# Nanobody recognition of a Blastopirellula carboxypeptidase regulatory-like domain

The target, a carboxypeptidase regulatory-like domain-containing protein from Blastopirellula: MIYYRFCCIAVLFLTLGCDPAASPNSATVSGVVTLNGASLNSGRIYFNVDNGSAVRSAEIQVDGSYQVVDVPAGVAGVAIMVPPAPSMPSNDPTAPAVAISNVTPVSIPKKYEKVETSKLTYEIVPGEQTRDIHLQ

The starting nanobody: QVQLQESGGGLVQPGGSLRLSCAASGLIFFIFEMSWYRQAPGKERELVATTGPFGGGTQYADSVKGRFTISRDNAKNTVSLQMNSLKPEDTAVYYCNLEGYLDGREKNYWGQGTQVTVSS

The predicted pose of the binder on its target:
Amino acid sequence: MIYYRFCCIAVLFLTLGCDPAASPNSATVSGVVTLNGASLNSGRIYFNVDNGSAVRSAEIQVDGSYQVVDVPAGVAGVAIMVPPAPSMPSNDPTAPAVAISNVTPVSIPKKYEKVETSKLTYEIVPGEQTRDIHLQ
Amino acid sequence: QVQLQESGGGLVQPGGSLRLSCAASGLIFFIFEMSWYRQAPGKERELVATTGPFGGGTQYADSVKGRFTISRDNAKNTVSLQMNSLKPEDTAVYYCNLEGYLDGREKNYWGQGTQVTVSS
Repeated sequence: MIYYRFCCIAVLFLTLGCDPAASPNSATVSGVVTLNGASLNSGRIYFNVDNGSAVRSAEIQVDGSYQVVDVPAGVAGVAIMVPPAPSMPSNDPTAPAVAISNVTPVSIPKKYEKVETSKLTYEIVPGEQTRDIHLQ
Repeated sequence: QVQLQESGGGLVQPGGSLRLSCAASGLIFFIFEMSWYRQAPGKERELVATTGPFGGGTQYADSVKGRFTISRDNAKNTVSLQMNSLKPEDTAVYYCNLEGYLDGREKNYWGQGTQVTVSS
């Protein structure tokens, strides 16, 4: 067993935090999701991994960015869900519902909501990587 | 190199059964939509059954519903078509098709076909 990792620790006191917990078969995947060139501003991105036995996911930020941690390396299918804006009924029954949030979600084609139809399939390698997702 | 190999065709009596199999090396079948097509003499090729990628559902042509069952075994990289209650109208060359996407590239593969003949 080579534990020069113990040696890097030893240099300094020598932590063993050179890390069997950071699996060589795992990835952190980051990027931006766009629709027709414009960033999304809400929703959730899903990575279907381990030949379908696991799912990893993250929120899509207001700038369209995402980061999914602990993604097994291998082939992943991707789906994206953007729920409609939350709202509540108005006090006037003839008025439309009142939005609860200032953010208007960007609507995406329904085909992206399921890995079976999204056509978003990527080879994920171990470590950190950037994967921008361009919807149309 | 990707090669699709169909097997399991042959001659069978009406009412009989056959099981077709399609196997490949060099692919991860889970990411593919997998289909069986057939082409009878003098007819256009037609879709028989499909199973979706990523554990997706199945669809069947009306003419085979209740008689044919598509299944996949992702660990063995095979797709099968169980054909029961065979009729002379099922006589055709049967083709395996795999369609999928990886890293923005479309992947589309066809087998060479296997003959099924249903005759008394």

The site combined target strands bearing Val75, Gly77, Thr121 to Glu123 and Arg131 with loops bearing Asn51, Val115, Glu116 and Lys119. The binder's CDR1 lay over Val75 and Asn51, CDR2 reached Val115 and Glu116, and CDR3 ran alongside Thr121. Numbering is sequential along each chain, not by an antibody scheme. All structures and binding outcomes below are a model's predictions, computed rather than measured.

## The three binding loops

The first trial combined F30T, G56K and D103R. Phe30 had rested on the target's Asn51 and Gly52, Gly56 had grazed its Glu116, and Asp103 had bonded to its Thr121 and Glu123 while forming a salt bridge with its Arg131. With these mutations, predicted binding fell sharply. No reliable pose emerged. Placing arginine opposite arginine was a plausible cause, though not an isolated one.

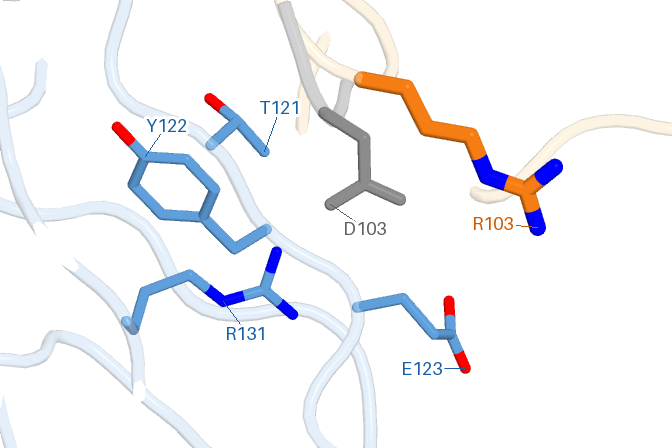
D103R overlaid on the earlier pose beside target Thr121, Glu123 and Arg131, with the old side chain gray, the new one orange and target residues blue. Dashes in these pictures mark polar contacts in a single prediction; only those that persist from model to model count as bonds in the text.

Next, F30S and I31W changed Phe30 and its neighbour Ile31, which packed against target Val75 and Thr121. Their computed effect on engagement was a large reduction, and the binder could not be placed with confidence. Serine may have left a gap, or tryptophan may have crowded the site.

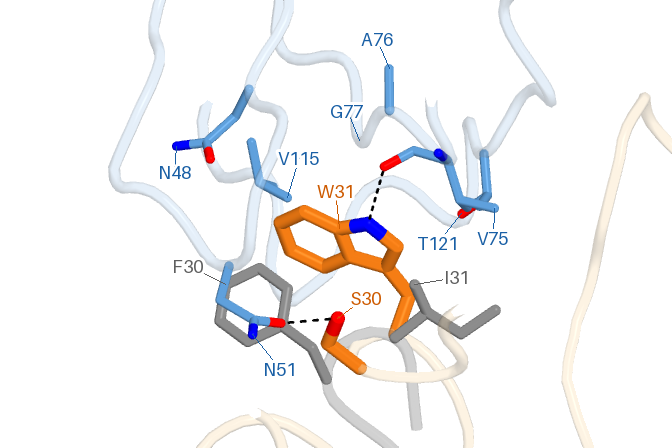
I31W and F30S near target Asn51, Val75 and Thr121.

I28T, G55R and Y101A followed. Ile28 had touched target Val75, Gly55 had no stable partner, and Tyr101 had packed against and hydrogen-bonded to target Lys119. This variant was expected to bind more tightly than the starting design and became the current lead. Thr28 still met Val75, Arg55 brushed target Asn51 and Glu116, and Ala101 retained a backbone bond to target Thr121. Phe30 traded target Gly52 for Val75, while Phe54 gained Glu116. The tyrosine ring thus seemed dispensable, although no single mutation could be credited.

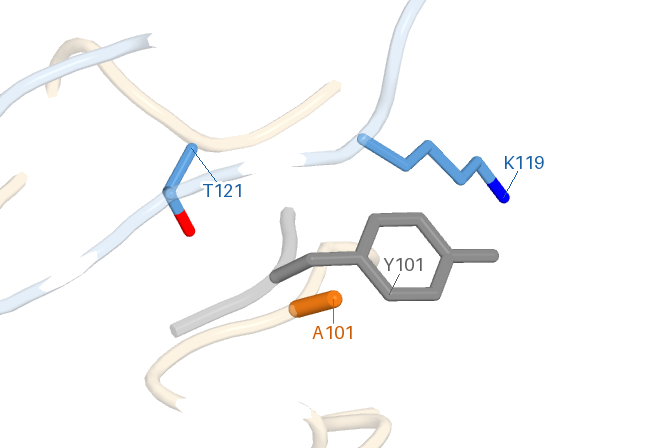
Y101A beside target Lys119 and Thr121.

## CDR2 and the flanking contacts

F54H altered a ring lying against target Gly77, Val115 and Glu116. Carrying it, the binder was predicted to be far weaker than the current lead, and its placement became uncertain. Histidine is aromatic but smaller and more polar, suggesting that a flat ring alone did not satisfy this patch.

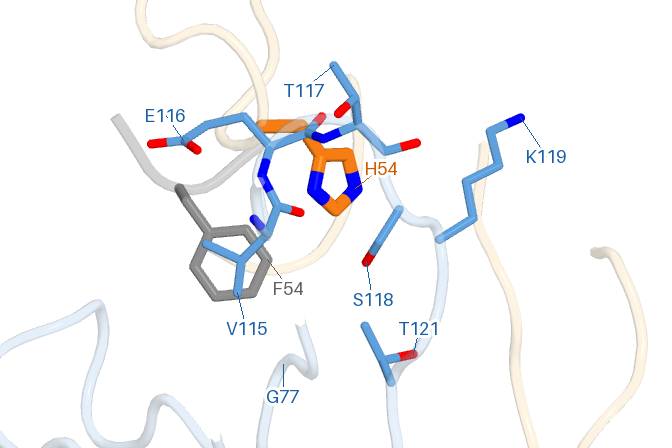
F54H overlaid on the earlier pose near target Gly77, Val115 and Glu116.

T28V and G56P replaced Thr28, against target Val75, and Gly56, at the fringe of target Glu116. The variant bound much more weakly in the model and had no dependable pose. Since valine resembles threonine in shape, the likelier problem was proline restricting the CDR2 backbone, but the two were not separated.

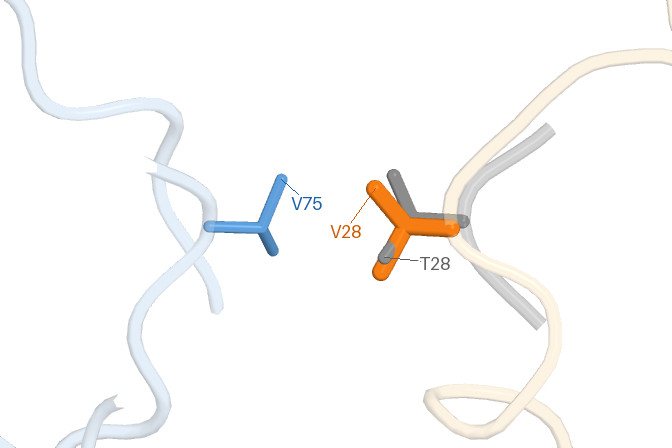
T28V overlaid on the earlier pose beside target Val75.

F54I put a branched side chain in place of the ring on target Gly77, Val115 and Glu116. Predicted binding dropped steeply. Ile54 kept the latter two but lost Gly77. CDR1 contacts also shifted: Ile31 left target Val75, Leu27 reached target Val75 and Glu123, and Phe30 regained target Gly52. Hydrophobicity alone appeared insufficient, perhaps because a broad ring better covers the flat surface over a glycine.

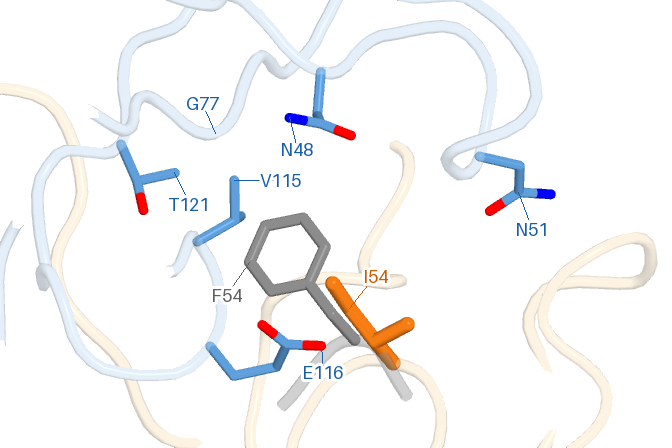
F54I near target Gly77, Val115 and Glu116.

T28F and E106Y enlarged Thr28, on target Val75, and the CDR3 residue Glu106, which just reached target Lys119. Modelled engagement was greatly reduced. Phe28 touched both Val75 and target Glu123, but Ile31 lost Val75 and Tyr106 found no lasting partner. Either displacement of Ile31 or removal of an acid near the lysine could have contributed.

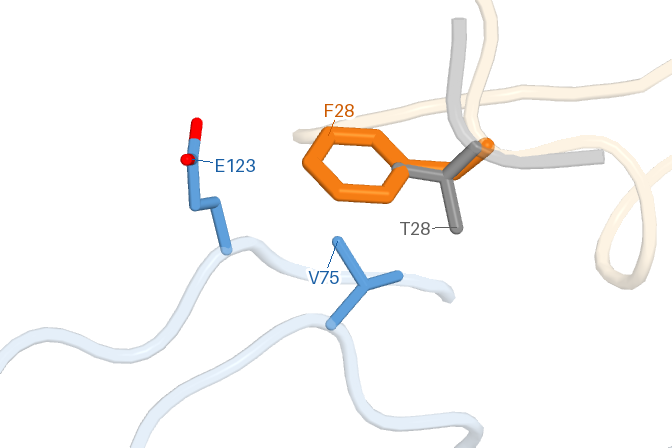
T28F beside target Val75 and Glu123.

F54L and G56L changed the CDR2 ring and the glycine near target Glu116. The variant was expected to bind far less tightly than the current lead. Both leucines met Glu116, but position 54 gave up target Gly77 and Val115, and Thr28 left target Val75. New contacts from Leu27 to target Glu123 and Phe30 to target Gly52 apparently did not compensate.

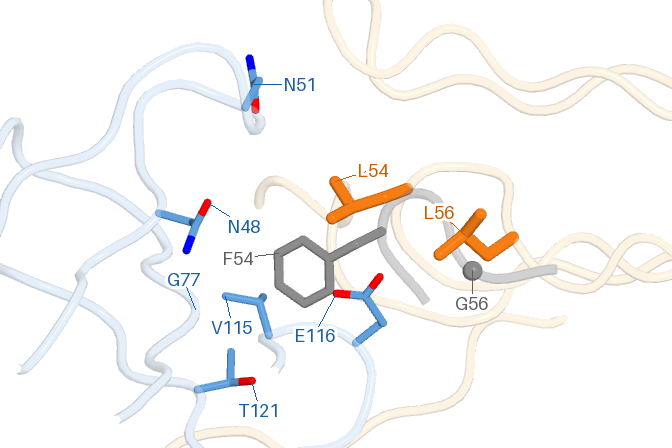
F54L and G56L near target Gly77, Val115 and Glu116.

E106F alone replaced the glutamate skirting target Lys119. Carrying it, the binder was probably much weaker, according to the model. Phe106 made equally marginal contact, so the contacts did not explain the loss. Longer-range attraction to the lysine may have mattered, consistent with the tyrosine variant.

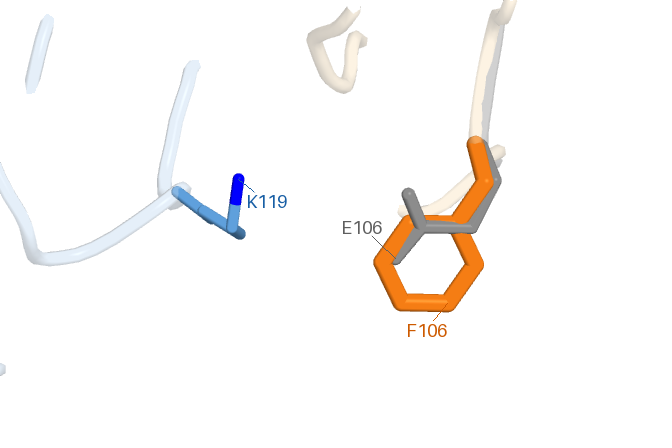
E106F beside target Lys119.

I31S and F54D substituted Ile31, on target Val75 and Thr121, and Phe54, on target Gly77, Val115 and Glu116. Against the current lead, computed binding was far weaker, with no credible pose. Both mutations removed nonpolar surface, and the aspartate may also have repelled Glu116.

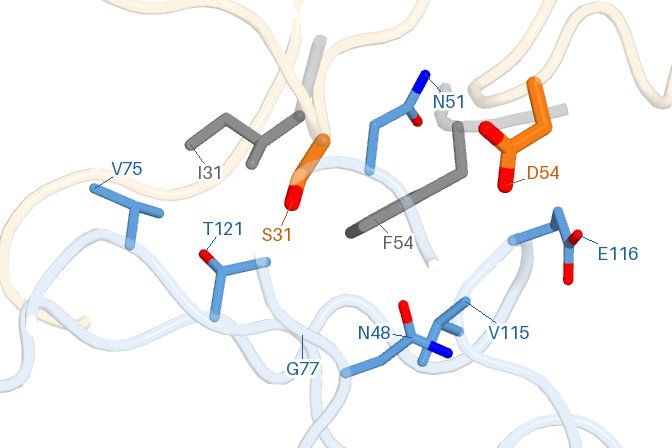
F54D and I31S overlaid on the earlier pose near target Val75, Val115 and Glu116.

## The CDR3 strand pairing and the Asn51 loop

F30Y and D103E modified Phe30, then on target Asn51 and Val75, and Asp103, which bonded to target Thr121, Glu123 and Arg131. With both applied, predicted binding rose, and this variant became the current lead. Tyr30 hydrogen-bonded to the backbone of target Asp50 and Val75 and packed against Asp50 and Asn51. Glu103 preserved the aspartate's interactions and added packing on target Tyr122. Each mutation extended an existing side chain without discarding its chemistry, and either or both may have helped.

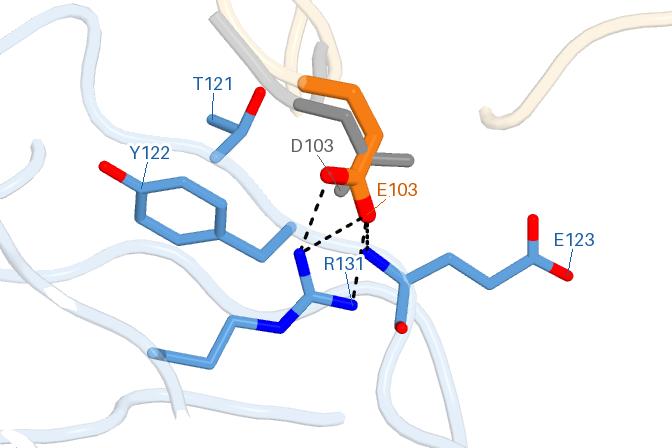
D103E beside target Thr121, Tyr122, Glu123 and Arg131.

L102D introduced an acid where Leu102 packed on target Thr121 and Tyr122. Its predicted effect on engagement was a severe reduction. Asp102 lost Tyr122 and only skimmed Thr121, implying that this position needed nonpolar bulk beside the paired backbones.

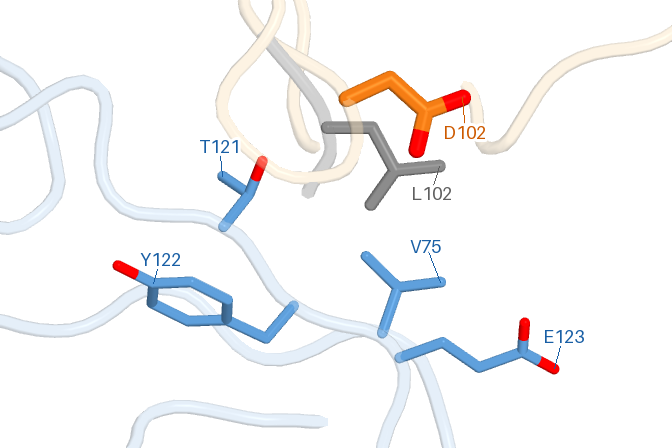
L102D near target Thr121 and Tyr122.

I31F, P53Y and E103Y replaced Ile31 on target Val75 and Thr121, Pro53 on target Glu116, and Glu103 opposite target Arg131. The variant was expected to bind much less tightly, and no trustworthy pose was found. Three added rings may have crowded the interface, and tyrosine could not supply the salt bridge.

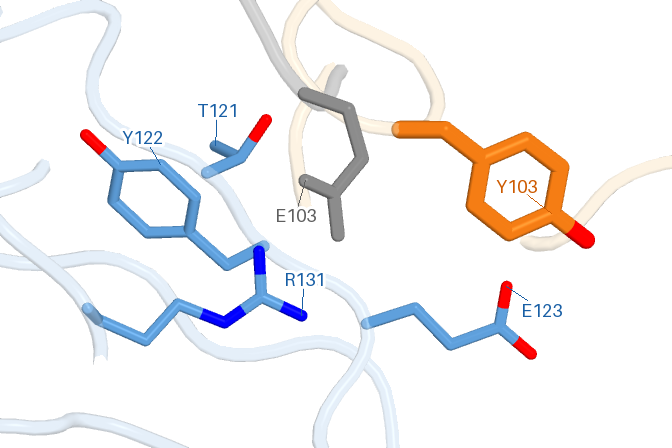
E103Y overlaid on the earlier pose near target Tyr122, Glu123 and Arg131.

A101W, L102T and E103N rewrote the CDR3 stretch contacting target Lys119, Thr121 to Glu123 and Arg131. Carrying them, the binder was computed to be far weaker. Trp101 kept the alanine's contacts, and all three positions made backbone bonds to Thr121. However, packing on target Tyr122 vanished, Asn103 offered Arg131 only a hydrogen bond, and the binder's Glu99 lost its salt bridge to Lys119. Backbone pairing seemed inadequate without side-chain support.

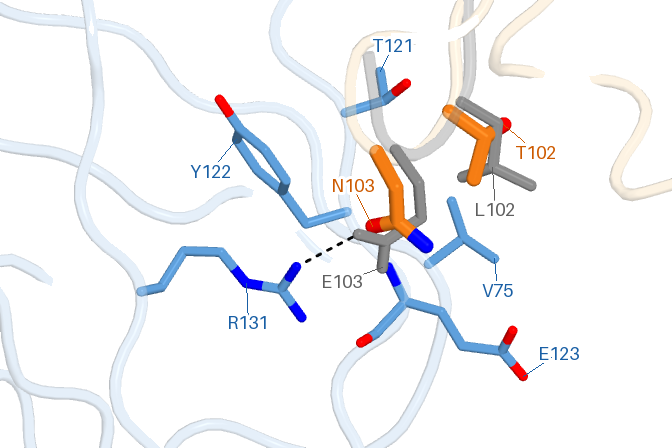
E103N and L102T near target Thr121, Tyr122 and Arg131.

## The aromatic contacts and the base of CDR1

Y30G and F54L removed Tyr30, bonded to target Asp50 and Val75, and Phe54, which now touched target Asn51 as well as Gly77, Val115 and Glu116. Relative to the current lead, modelled binding was much weaker and the pose unresolved. Losing two rings probably stripped away too much contact.

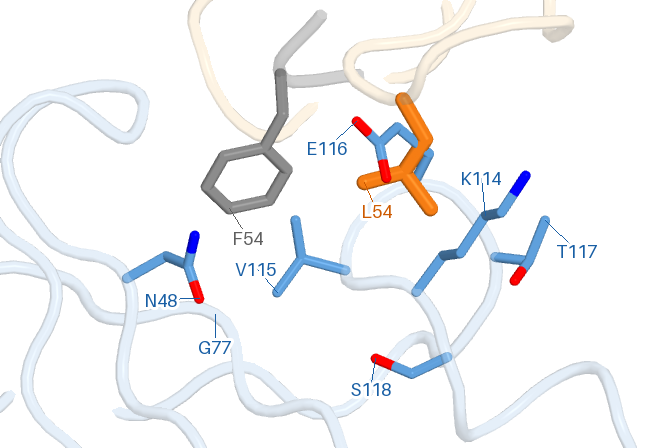
F54L overlaid on the earlier pose near target Gly77, Val115 and Glu116.

T28L and Y30D changed Thr28, on target Val75, and Tyr30, against target Asp50 and Asn51. Predicted binding fell heavily, leaving no convincing placement. Aspartate lacked the tyrosine's reach and may have been repelled by Asp50, though the leucine could have shared responsibility.

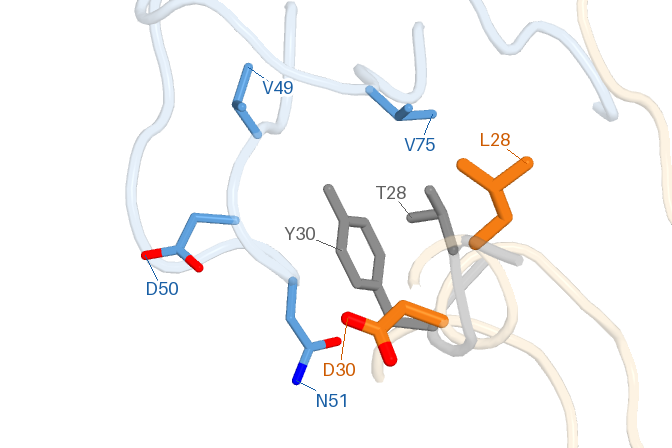
Y30D and T28L overlaid on the earlier pose near target Asp50, Asn51 and Val75.

M34A shortened a CDR1 residue that had no consistent contact with the target. Computed engagement improved, and the variant became the current lead. Ala34 also stayed clear of the target, but the binder's framework residue Asn74 now packed against target Asn51. The effect was presumably indirect, perhaps a resettling of the loops around the smaller side chain.

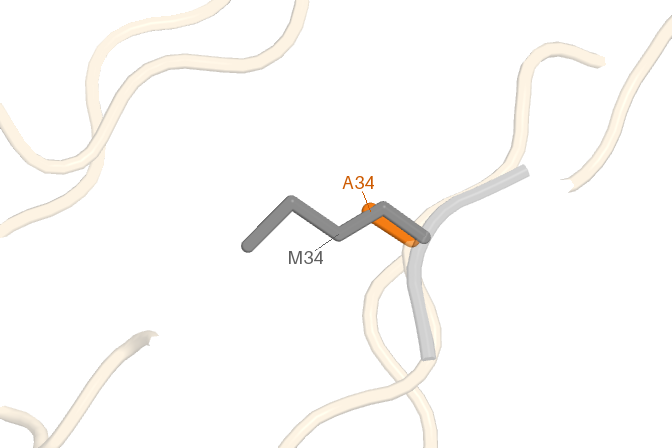
M34A, with no target residue close enough to be drawn.

P53V, F54L and G56V altered CDR2, where all three original residues met target Glu116 and Phe54 also covered target Asn51, Gly77 and Val115. This variant was expected to bind far less tightly than the current lead and yielded no secure pose. Loss of the ring may have been compounded by changing the proline and glycine that shaped the loop.

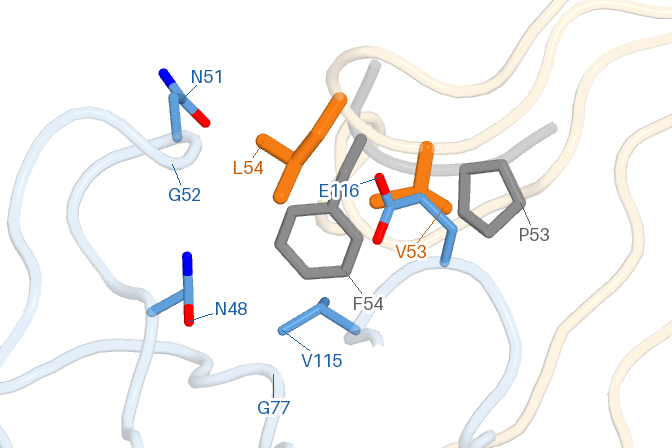
F54L and P53V near target Asn51, Gly77, Val115 and Glu116.

## The assembled interface

The best design carried I28T, F30Y, M34A, G55R, Y101A and D103E. It was predicted to bind far better than the starting nanobody, through a confidently modelled interface that included a hydrogen bond from Asn74 to target Asn51.

Its sequence was: QVQLQESGGGLVQPGGSLRLSCAASGLTFYIFEASWYRQAPGKERELVATTGPFRGGTQYADSVKGRFTISRDNAKNTVSLQMNSLKPEDTAVYYCNLEGALEGREKNYWGQGTQVTVSS

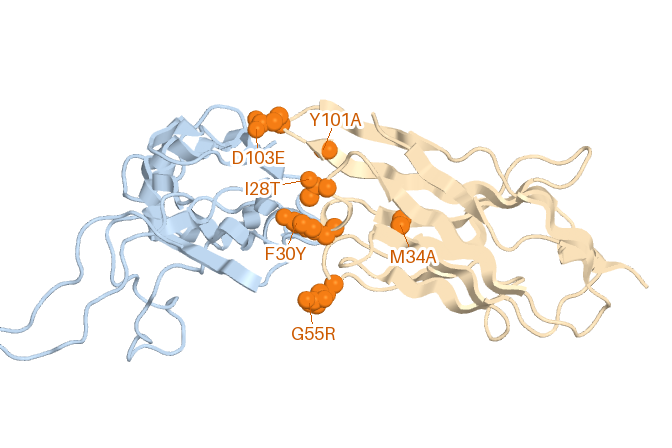
The final complex, with the target pale blue, the binder pale orange and side chains differing from the start shown as orange spheres.

The predictions favored a CDR3 backbone paired with target Thr121, supported by nonpolar leucine at binder position 102 and an acid at 103 facing target Arg131. Alanine sufficed at 101. In CDR2 they favored phenylalanine at 54 over target Gly77 and Val115, where polar and aliphatic replacements alike fared poorly. In CDR1 they favored tyrosine at 30 for the backbone of target Asp50 and Val75, with alanine at 34 away from the interface. Threonine at 28 and isoleucine at 31 suited Val75, although these were never varied alone.

The changes to avoid, on these predictions, were removing the ring at 54, putting an acid at 102 and replacing Glu106 with an aromatic residue. Combined mutations also cautioned, less decisively, against shrinking position 30, enlarging 31, removing the negative charge at 103 and disturbing Pro53 or Gly56.